# Binding LptC along a strand edge and an aromatic surface

A protein surface that mixes exposed backbone, aromatic rings and charged side chains poses a chemical problem. A binder must cover the nonpolar patches while compensating every polar group it takes away from water. Our example is LptC, the periplasmic protein of the LPS export ABC transporter, from Mucilaginibacter. All structures and outcomes here are computer predictions, and none has been confirmed by experiment.

Target sequence: MKPLLFLSVFALILFGCNHGTKHAEANLDELTNHLKPGKHNYLAVFEKDSAKLTLDIGTYGKISGQMSVKYSDTSTVERQATDGTLMKAEFKGDTLRADYSFSSGPSGQNKYVNPVAFLHKGDTLIMGYGRVLNYLGRNYFDPATPIGFEKSKFRFVPVK

Starting binder: MLELVREGDNSWRVEVSGLRVEVELDPESRILEISIYDENGEQVAPPTLVEVEDAEELSDADILDYVRKALVSYRLQF

Backbone model:
Amino acid sequence: MKPLLFLSVFALILFGCNHGTKHAEANLDELTNHLKPGKHNYLAVFEKDSAKLTLDIGTYGKISGQMSVKYSDTSTVERQATDGTLMKAEFKGDTLRADYSFSSGPSGQNKYVNPVAFLHKGDTLIMGYGRVLNYLGRNYFDPATPIGFEKSKFRFVPVK
Amino acid sequence: MLELVREGDNSWRVEVSGLRVEVELDPESRILEISIYDENGEQVAPPTLVEVEDAEELSDADILDYVRKALVSYRLQF
């Protein structure tokens, strides 16, 4: 696909005439992440739990994000709310993959990194679920099993 | 507060908020398998697999820490 991206830039200019790095990256963003540059805000609610997701799509295709989750029942979680960042966020096909880095524990002293995946379908992001492997304190999805989306907890819809 | 119950040399259980968490260590592979069941006995998530370095020296506190991490991951996904 590098030739197609280069060809796209090449077709716009003889050499660099479209200031093509910026335009090529914007077109690449549309081809690879299905989201236009800018800020995208989402809300998901499942039963009495909720989550807010913000994605910031840069002009060079870099994806950054923040997610907060609020739990109505704290008996199985360390805090009523988590707040964190999406690291290494990138689309693989229609699925946005990232590492969710967040703080937990009564005073926010516990640091976690959990894998997250979001299927971009229509204008929504459907949060996936899968088998989690833990190695050296880090969680990630087991590559030997598929990530599921059909019974997802959080389905993020766009908000203003 | 999680209450850990030892069920055998390499097995533990935690009951919390209607969930039953079963932890089993395979000492040869050094893998902890953490499974979560609801009040009906149904498994509510794929098991979490943890590779541990010092399987022979796992304390009750270590097991509880892995259980807490698994519950946090479960609640995020389910």
């Amino acid at each position: 696909m590098k030739p197609l991206l280069f060809l796209s830039v090449f077709a716009l200019i003889l050499f660099g005439c479209n200031h093509g790095t910026k335009h090529a990256e914007a077109n690449l963003d549309e081809l690879t992440n299905h989201l236009k540059p800018g800020k995208h805000n989402y809300l998901a609610v499942f039963e009495k739990d909720s989550a807010k997701l913000t994605l910031d799509i840069g002009t060079y295709g870099k994806i950054s994000g923040q997610m907060s989750v609020k739990y109505s029942d704290t008996s199985t979680v360390e805090r009523q709310a988590t707040d964190g960042t999406l690291m290494k966020a990138e689309f693989k096909g229609d699925t946005l993959r990232a590492d969710y880095s967040f703080s937990s524990g009564p005073s926010g002293q516990n640091k976690y990194v959990n894998p997250v995946a979001f299927l971009h379908k229509g204008d929504t992001l459907i949060m996936g679920y899968g088998r989690v492997l833990n190695y050296l304190g880090r969680n990630y999805f087991d590559p030997a099993t598929p990530i599921g989306f059909e019974k997802s907890k959080f389905r993020f819809v766009p908000v203003k | 507060m999680l209450e850990l119950v030892r069920e055998g040399d390499n097995s533990w259980r935690v009951e919390v908020s209607g969930l039953r968490v079963e932890v089993e260590l395979d000492p040869e592979s050094r893998i902890l398998e953490i499974s979560i069941y609801d009040e009906n006995g149904e498994q509510v998530a794929p098991p979490t697999l943890v590779e541990v370095e010092d399987a022979e020296e796992l304390s009750d506190a270590d097991i509880l820490d892995y259980v807490r991490k698994a519950l946090v991951s479960y609640r995020l996904q389910f």

The 78-residue binder pairs its fifth strand with target V132 to N134 and lays its helix across target Y100, F102 and Y112. Each round mutates the parent sequence, meaning the best binder so far.

## The paired strand and the middle of the helix

Round 1. Carrying V50→A, the binder is predicted to attach to the target more firmly. Both side chains rest on target N134 from the paired strand. With alanine, binder Y66 also reaches N134, and binder K69 hydrogen-bonds to the backbone of target G137. The smaller residue may let the helix settle closer. A50 is carried forward.

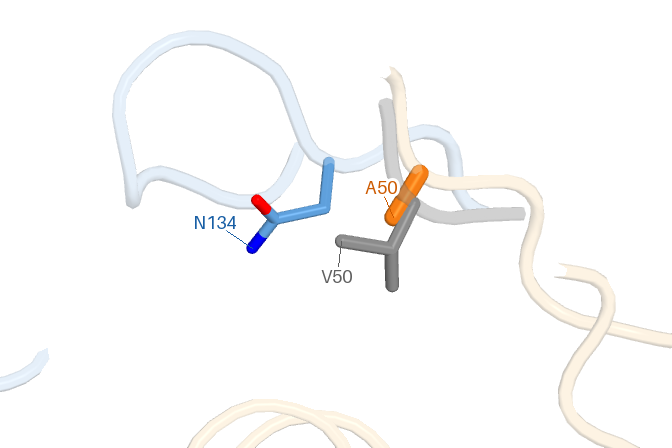
V50→A beside target N134, with the old side chain gray, the new one orange and target residues blue. Each close-up shows one of several predicted models, with close polar atoms joined by dashes; some don't hold up in repeat predictions, and the text doesn't count them.

Round 2. The takeaway for V72→F is that predicted binding deteriorates. On the helix, valine touches target F102 and Y112, and phenylalanine adds V77, E78, T82 and S104. However, the new Y66 and K69 contacts from round 1 disappear. Perhaps the ring covers polar groups without offering them a partner. Valine stays.

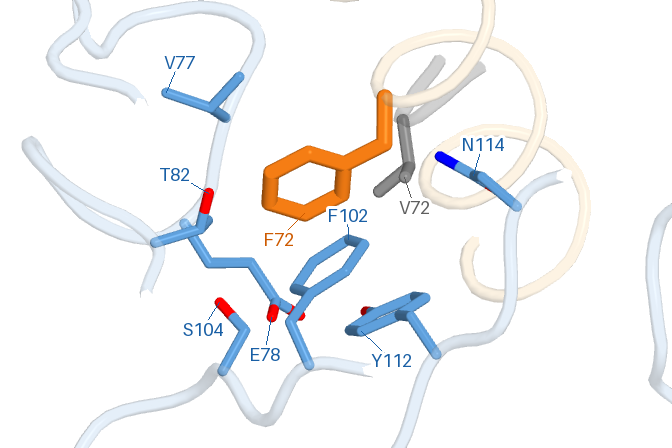
V72→F among target V77, E78, T82, F102, S104 and Y112.

Round 3. Under E51→D, the modeled interface becomes neither stronger nor weaker. The shorter side chain loses contact with target Y135, but backbone pairing with target N134 survives and presumably matters more. The parent sequence keeps E51.

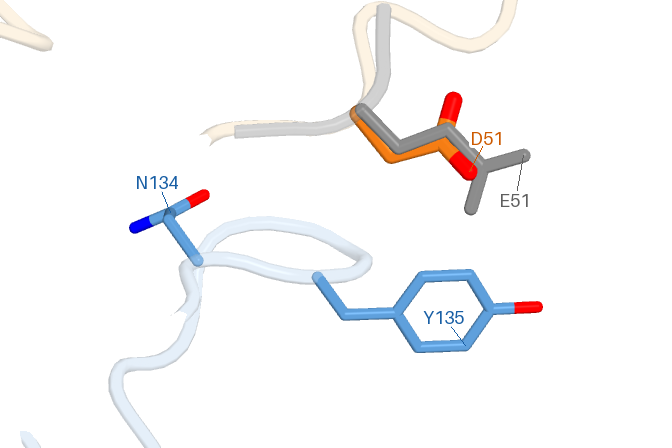
E51→D beside target N134 and Y135.

Round 4. The complex with the V72→Y variant is computed to bind more tightly than that of the parent sequence. Tyrosine touches the same six target residues as phenylalanine, and also hydrogen-bonds to target S104 and the backbone of target E78. Since the two rings differ by one hydroxyl, we can infer that this pocket rewards bulk when its polar groups are satisfied. Y72 is adopted.

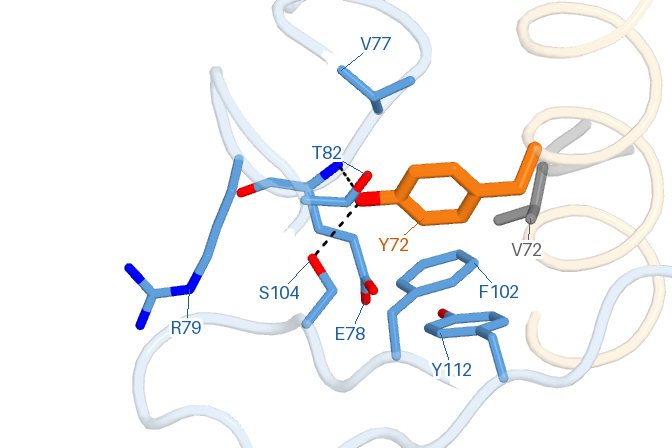
V72→Y among target V77, E78, T82, F102, S104 and Y112.

## The flanks of the helix and strand

Round 5. When P27→L, T48→V and F78→Y are modeled together, the complex is stabilized. Loop position 27 has no lasting target contact either way. Strand position 48 still meets target V132, and the terminal ring still lies on target Y129. Valine may suit its nonpolar neighbor better than threonine, but the contacts single out no cause. All three are kept.

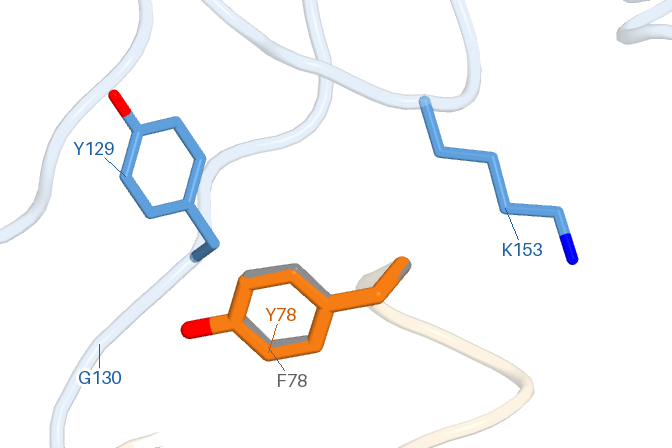
F78→Y near target Y129, G130 and K153.

Round 6. If the binder takes on R68→E, its predicted engagement with the target is severely impaired. Arginine on the helix forms a salt bridge with target E78. Glutamate trades this for a hydrogen bond to target Y112, and binder Y72 loses its bond to the E78 backbone. The likely cost is an acid placed near another acid with no compensating ion pair. R68 stays.

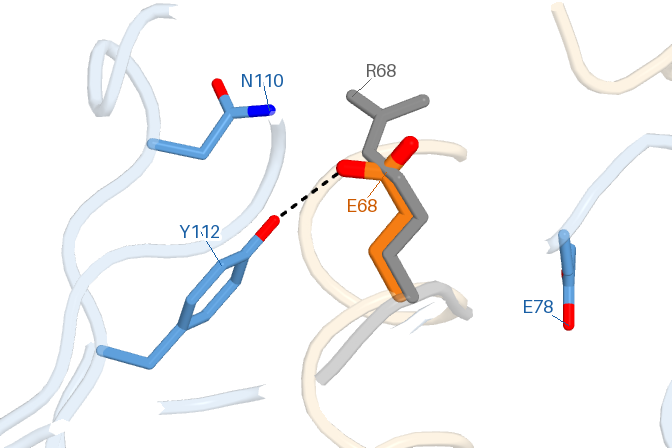
R68→E near target E78, N110 and Y112.

Round 7. Carrying A50→S, E53→L and L76→E, the binder is expected to attach less firmly. Serine still meets target N134, and loop position 53 only grazes target L136 either way. On the helix, leucine lies against target N114 and M127, whereas glutamate leaves M127, touches Y100 and hydrogen-bonds to N114. Binder L49 also loses its backbone pairing with target V132. Burying a carboxylate is a plausible penalty, although the mutations cannot be separated. None is kept.

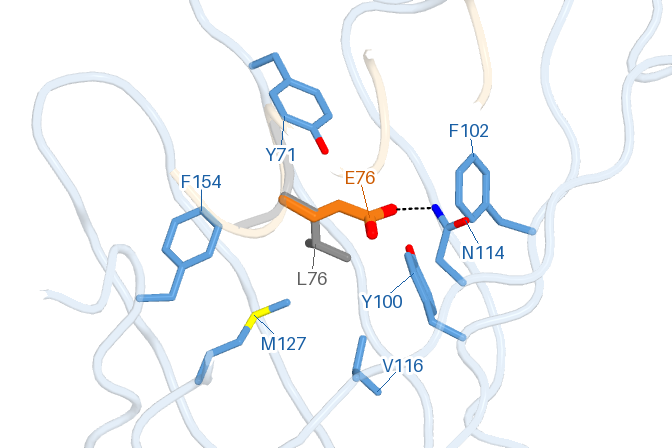
L76→E among target Y100, F102, N114 and M127.

Round 8. For K69→Q, predicted binding holds steady. Both helix residues lie against target Y112 and G137 and bond to target N139 through their backbone. Glutamine exchanges a hydrogen bond to the G137 backbone for one to target N134, so the positive charge seems dispensable. K69 remains.

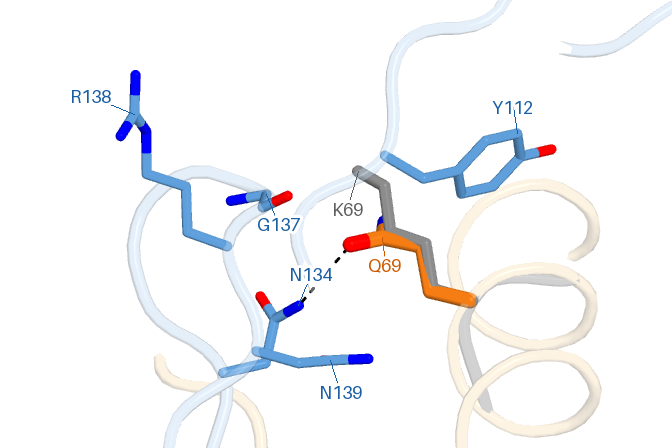
K69→Q among target Y112, N134, G137 and N139.

Round 9. Under Q77→R, the computed interface becomes weaker. At the end of the helix, glutamine touches target Y129 and hydrogen-bonds to the backbone of target G130. Arginine bonds to the backbone of target P115 instead and lies against P115, Y129 and F141, while binder L76 loses target N114. A charge may be costly among these rings. Q77 stays.

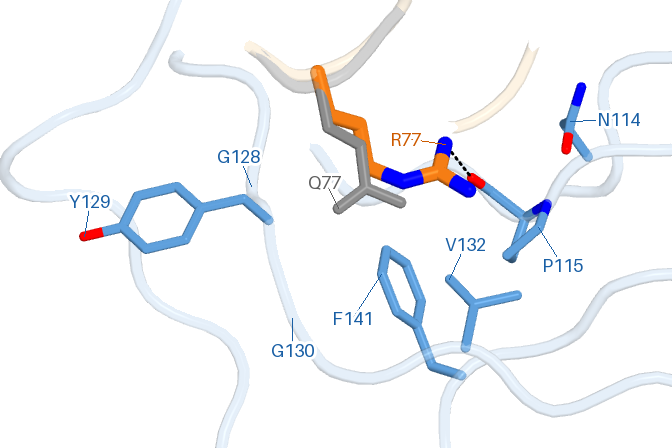
Q77→R among target P115, Y129, G130 and F141.

Round 10. The complex with the V48→I, R75→E and L76→E variant is predicted to bind far less tightly, and no reliable arrangement emerges from which to read new contacts. In the parent sequence, V48 meets target V132, R75 forms a salt bridge with target D49, and L76 covers target M127. Two adjacent acids may be poorly tolerated here, but blame cannot be assigned. The variant is dropped.

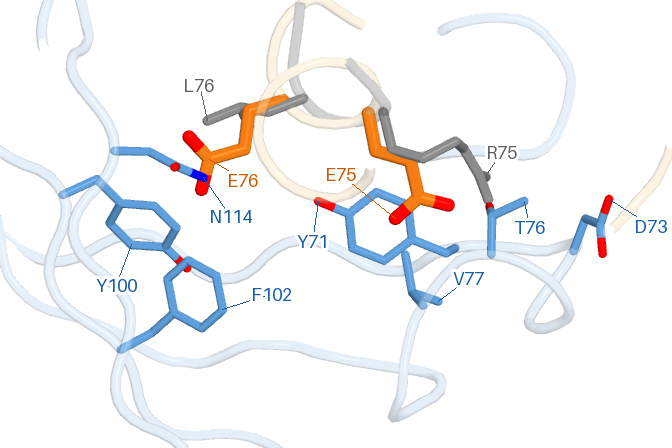
R75→E and L76→E near target Y71, D73, Y100 and N114, with the variant laid onto the earlier design's pose.

Round 11. When P47→A, K69→E and Y78→H are modeled, the complex is destabilized. Loop position 47 still only brushes target R131 and V132, and histidine keeps the contact with target Y129. Glutamate hydrogen-bonds to target N139 but loses G137. Strand pairing also shifts, gaining target L136 and losing V132. Any of the three could be responsible, and none is retained.

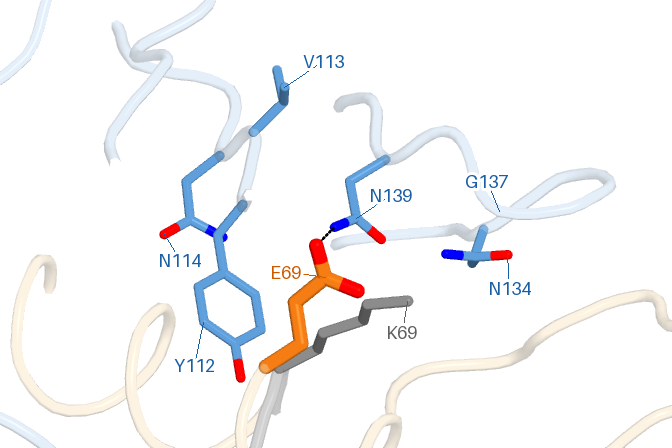
K69→E near target Y112, N134, G137 and N139.

## The loops and the rim

Round 12. If the binder takes on S17→G, its engagement will likely be preserved. This loop serine hydrogen-bonds to target D73 and S75, while glycine merely skims target S75 and T76. Such peripheral bonds may be worth little more than bonds to water. S17 remains in the parent sequence.

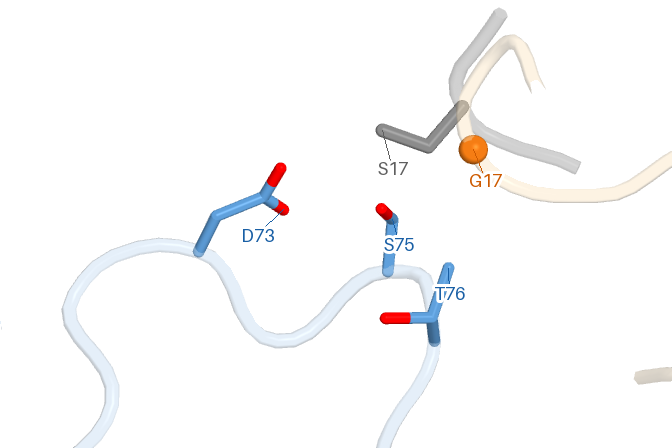
S17→G beside target D73, S75 and T76.

Round 13. Carrying V52→L, the binder is predicted to attach with equal firmness. Neither side chain at this loop position holds a target contact, and the new contact between binder E53 and target L136 brings no evident benefit. V52 stays.

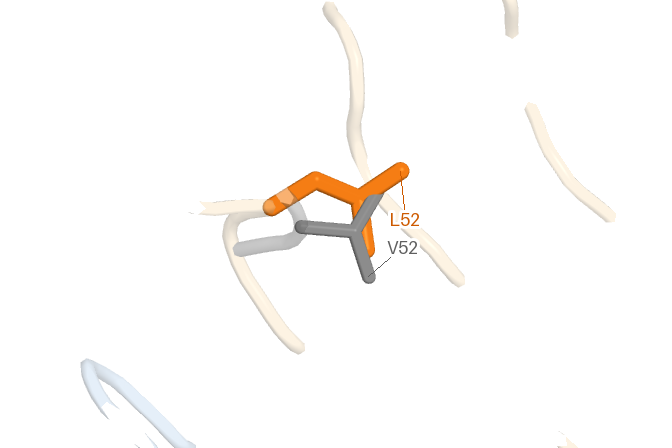
V52→L, with no target residue close enough to be drawn.

Round 14. With R68→D, modeled binding holds steady. Aspartate gives up the salt bridge to target E78 but forms one with target R79, and it touches and hydrogen-bonds to target Y112. Glutamate found no such ion pair in round 6. Side-chain length thus appears to decide whether an acid is tolerated here. R68 is retained.

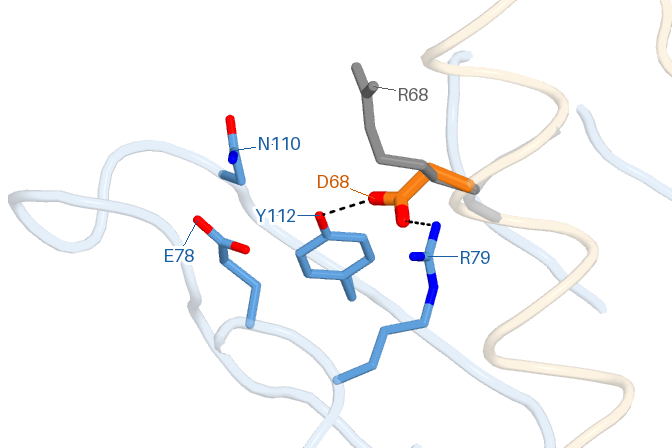
R68→D among target E78, R79 and Y112.

Round 15. Under S17→G, S73→A and Q77→L, the predicted interface becomes stronger. Glycine again gives up the loop hydrogen bonds. On the helix, A73 rests on target V132, which serine only grazed, and L77 moves from target Y129 to F141. Binder Y78 takes over the bond to the backbone of target G130. Because S17→G alone is neutral, the nonpolar helix pair probably supplies the gain, though neither is tested alone. All three are carried forward.

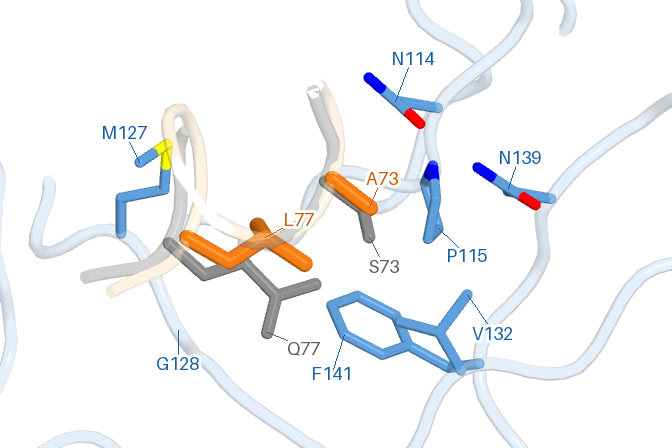
Q77→L and S73→A near target P115, V132, N139 and F141.

Round 16. The complex with the R75→M variant is computed to bind as tightly as that of the parent sequence. Methionine loses the salt bridge to target D49 and hydrogen bonds to target D73 and T76. It keeps the packing on target Y71 and V77 and the backbone bond to target K153. Relief of repulsion from K153 may offset the losses. R75 stays.

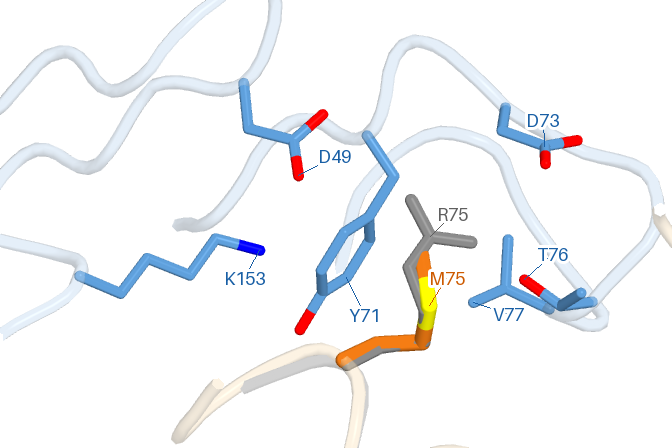
R75→M among target D49, Y71, D73, V77 and K153.

Round 17. When V16→N is modeled, the complex is essentially unaffected. On the second strand, packing against target T76 gives way to a hydrogen bond with the backbone of target S75, apparently an even exchange. V16 is kept.

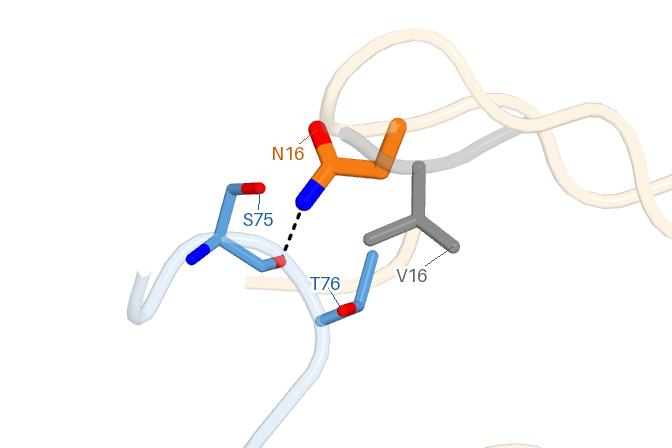
V16→N beside target S75 and T76.

## What this surface asks of a binder

The best design comes from round 15 and carries S17→G, P27→L, T48→V, V50→A, V72→Y, S73→A, Q77→L and F78→Y. Its interface is modeled with confidence, and it is predicted to bind far better than the starting binder.

Final binder: MLELVREGDNSWRVEVGGLRVEVELDLESRILEISIYDENGEQVAPPVLAEVEDAEELSDADILDYVRKALYAYRLLY

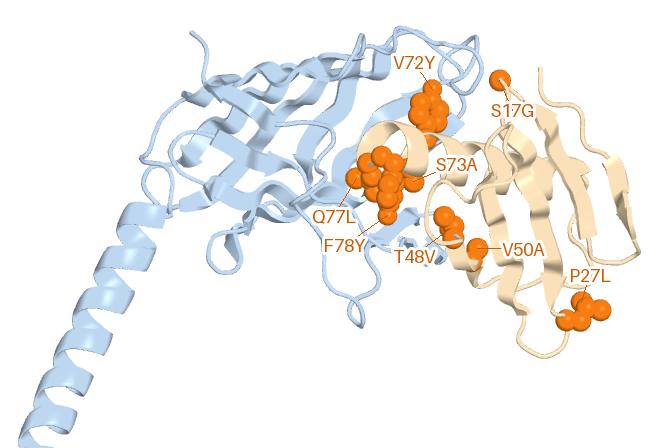
The whole final complex, with the target pale blue, the binder pale orange and side chains that differ from the start as orange spheres.

The predictions favor backbone pairing of binder positions 49 and 51 with target V132 and N134, with a small alanine between them. On the helix, they favor tyrosine at 72, which both fills the pocket by target F102 and Y112 and satisfies its polar groups. Nonpolar A73, L76 and L77 appear to suit target V132, M127 and F141, although that evidence comes from combined mutations.

Binder position 68 does best in the models with an ion pair, whether arginine to target E78 or aspartate to target R79. Position 69 accepts lysine or glutamine, and 75 accepts arginine or methionine. Positions 16, 17 and 52 tolerate the changes tried.

The predictions disfavor phenylalanine at 72, glutamate at 68 and arginine at 77. Glutamate at 69, 75 or 76 is also suspect, though seen only alongside other mutations. They favor a binder that gives a partner to each polar group it covers and keeps charges off the nonpolar patches.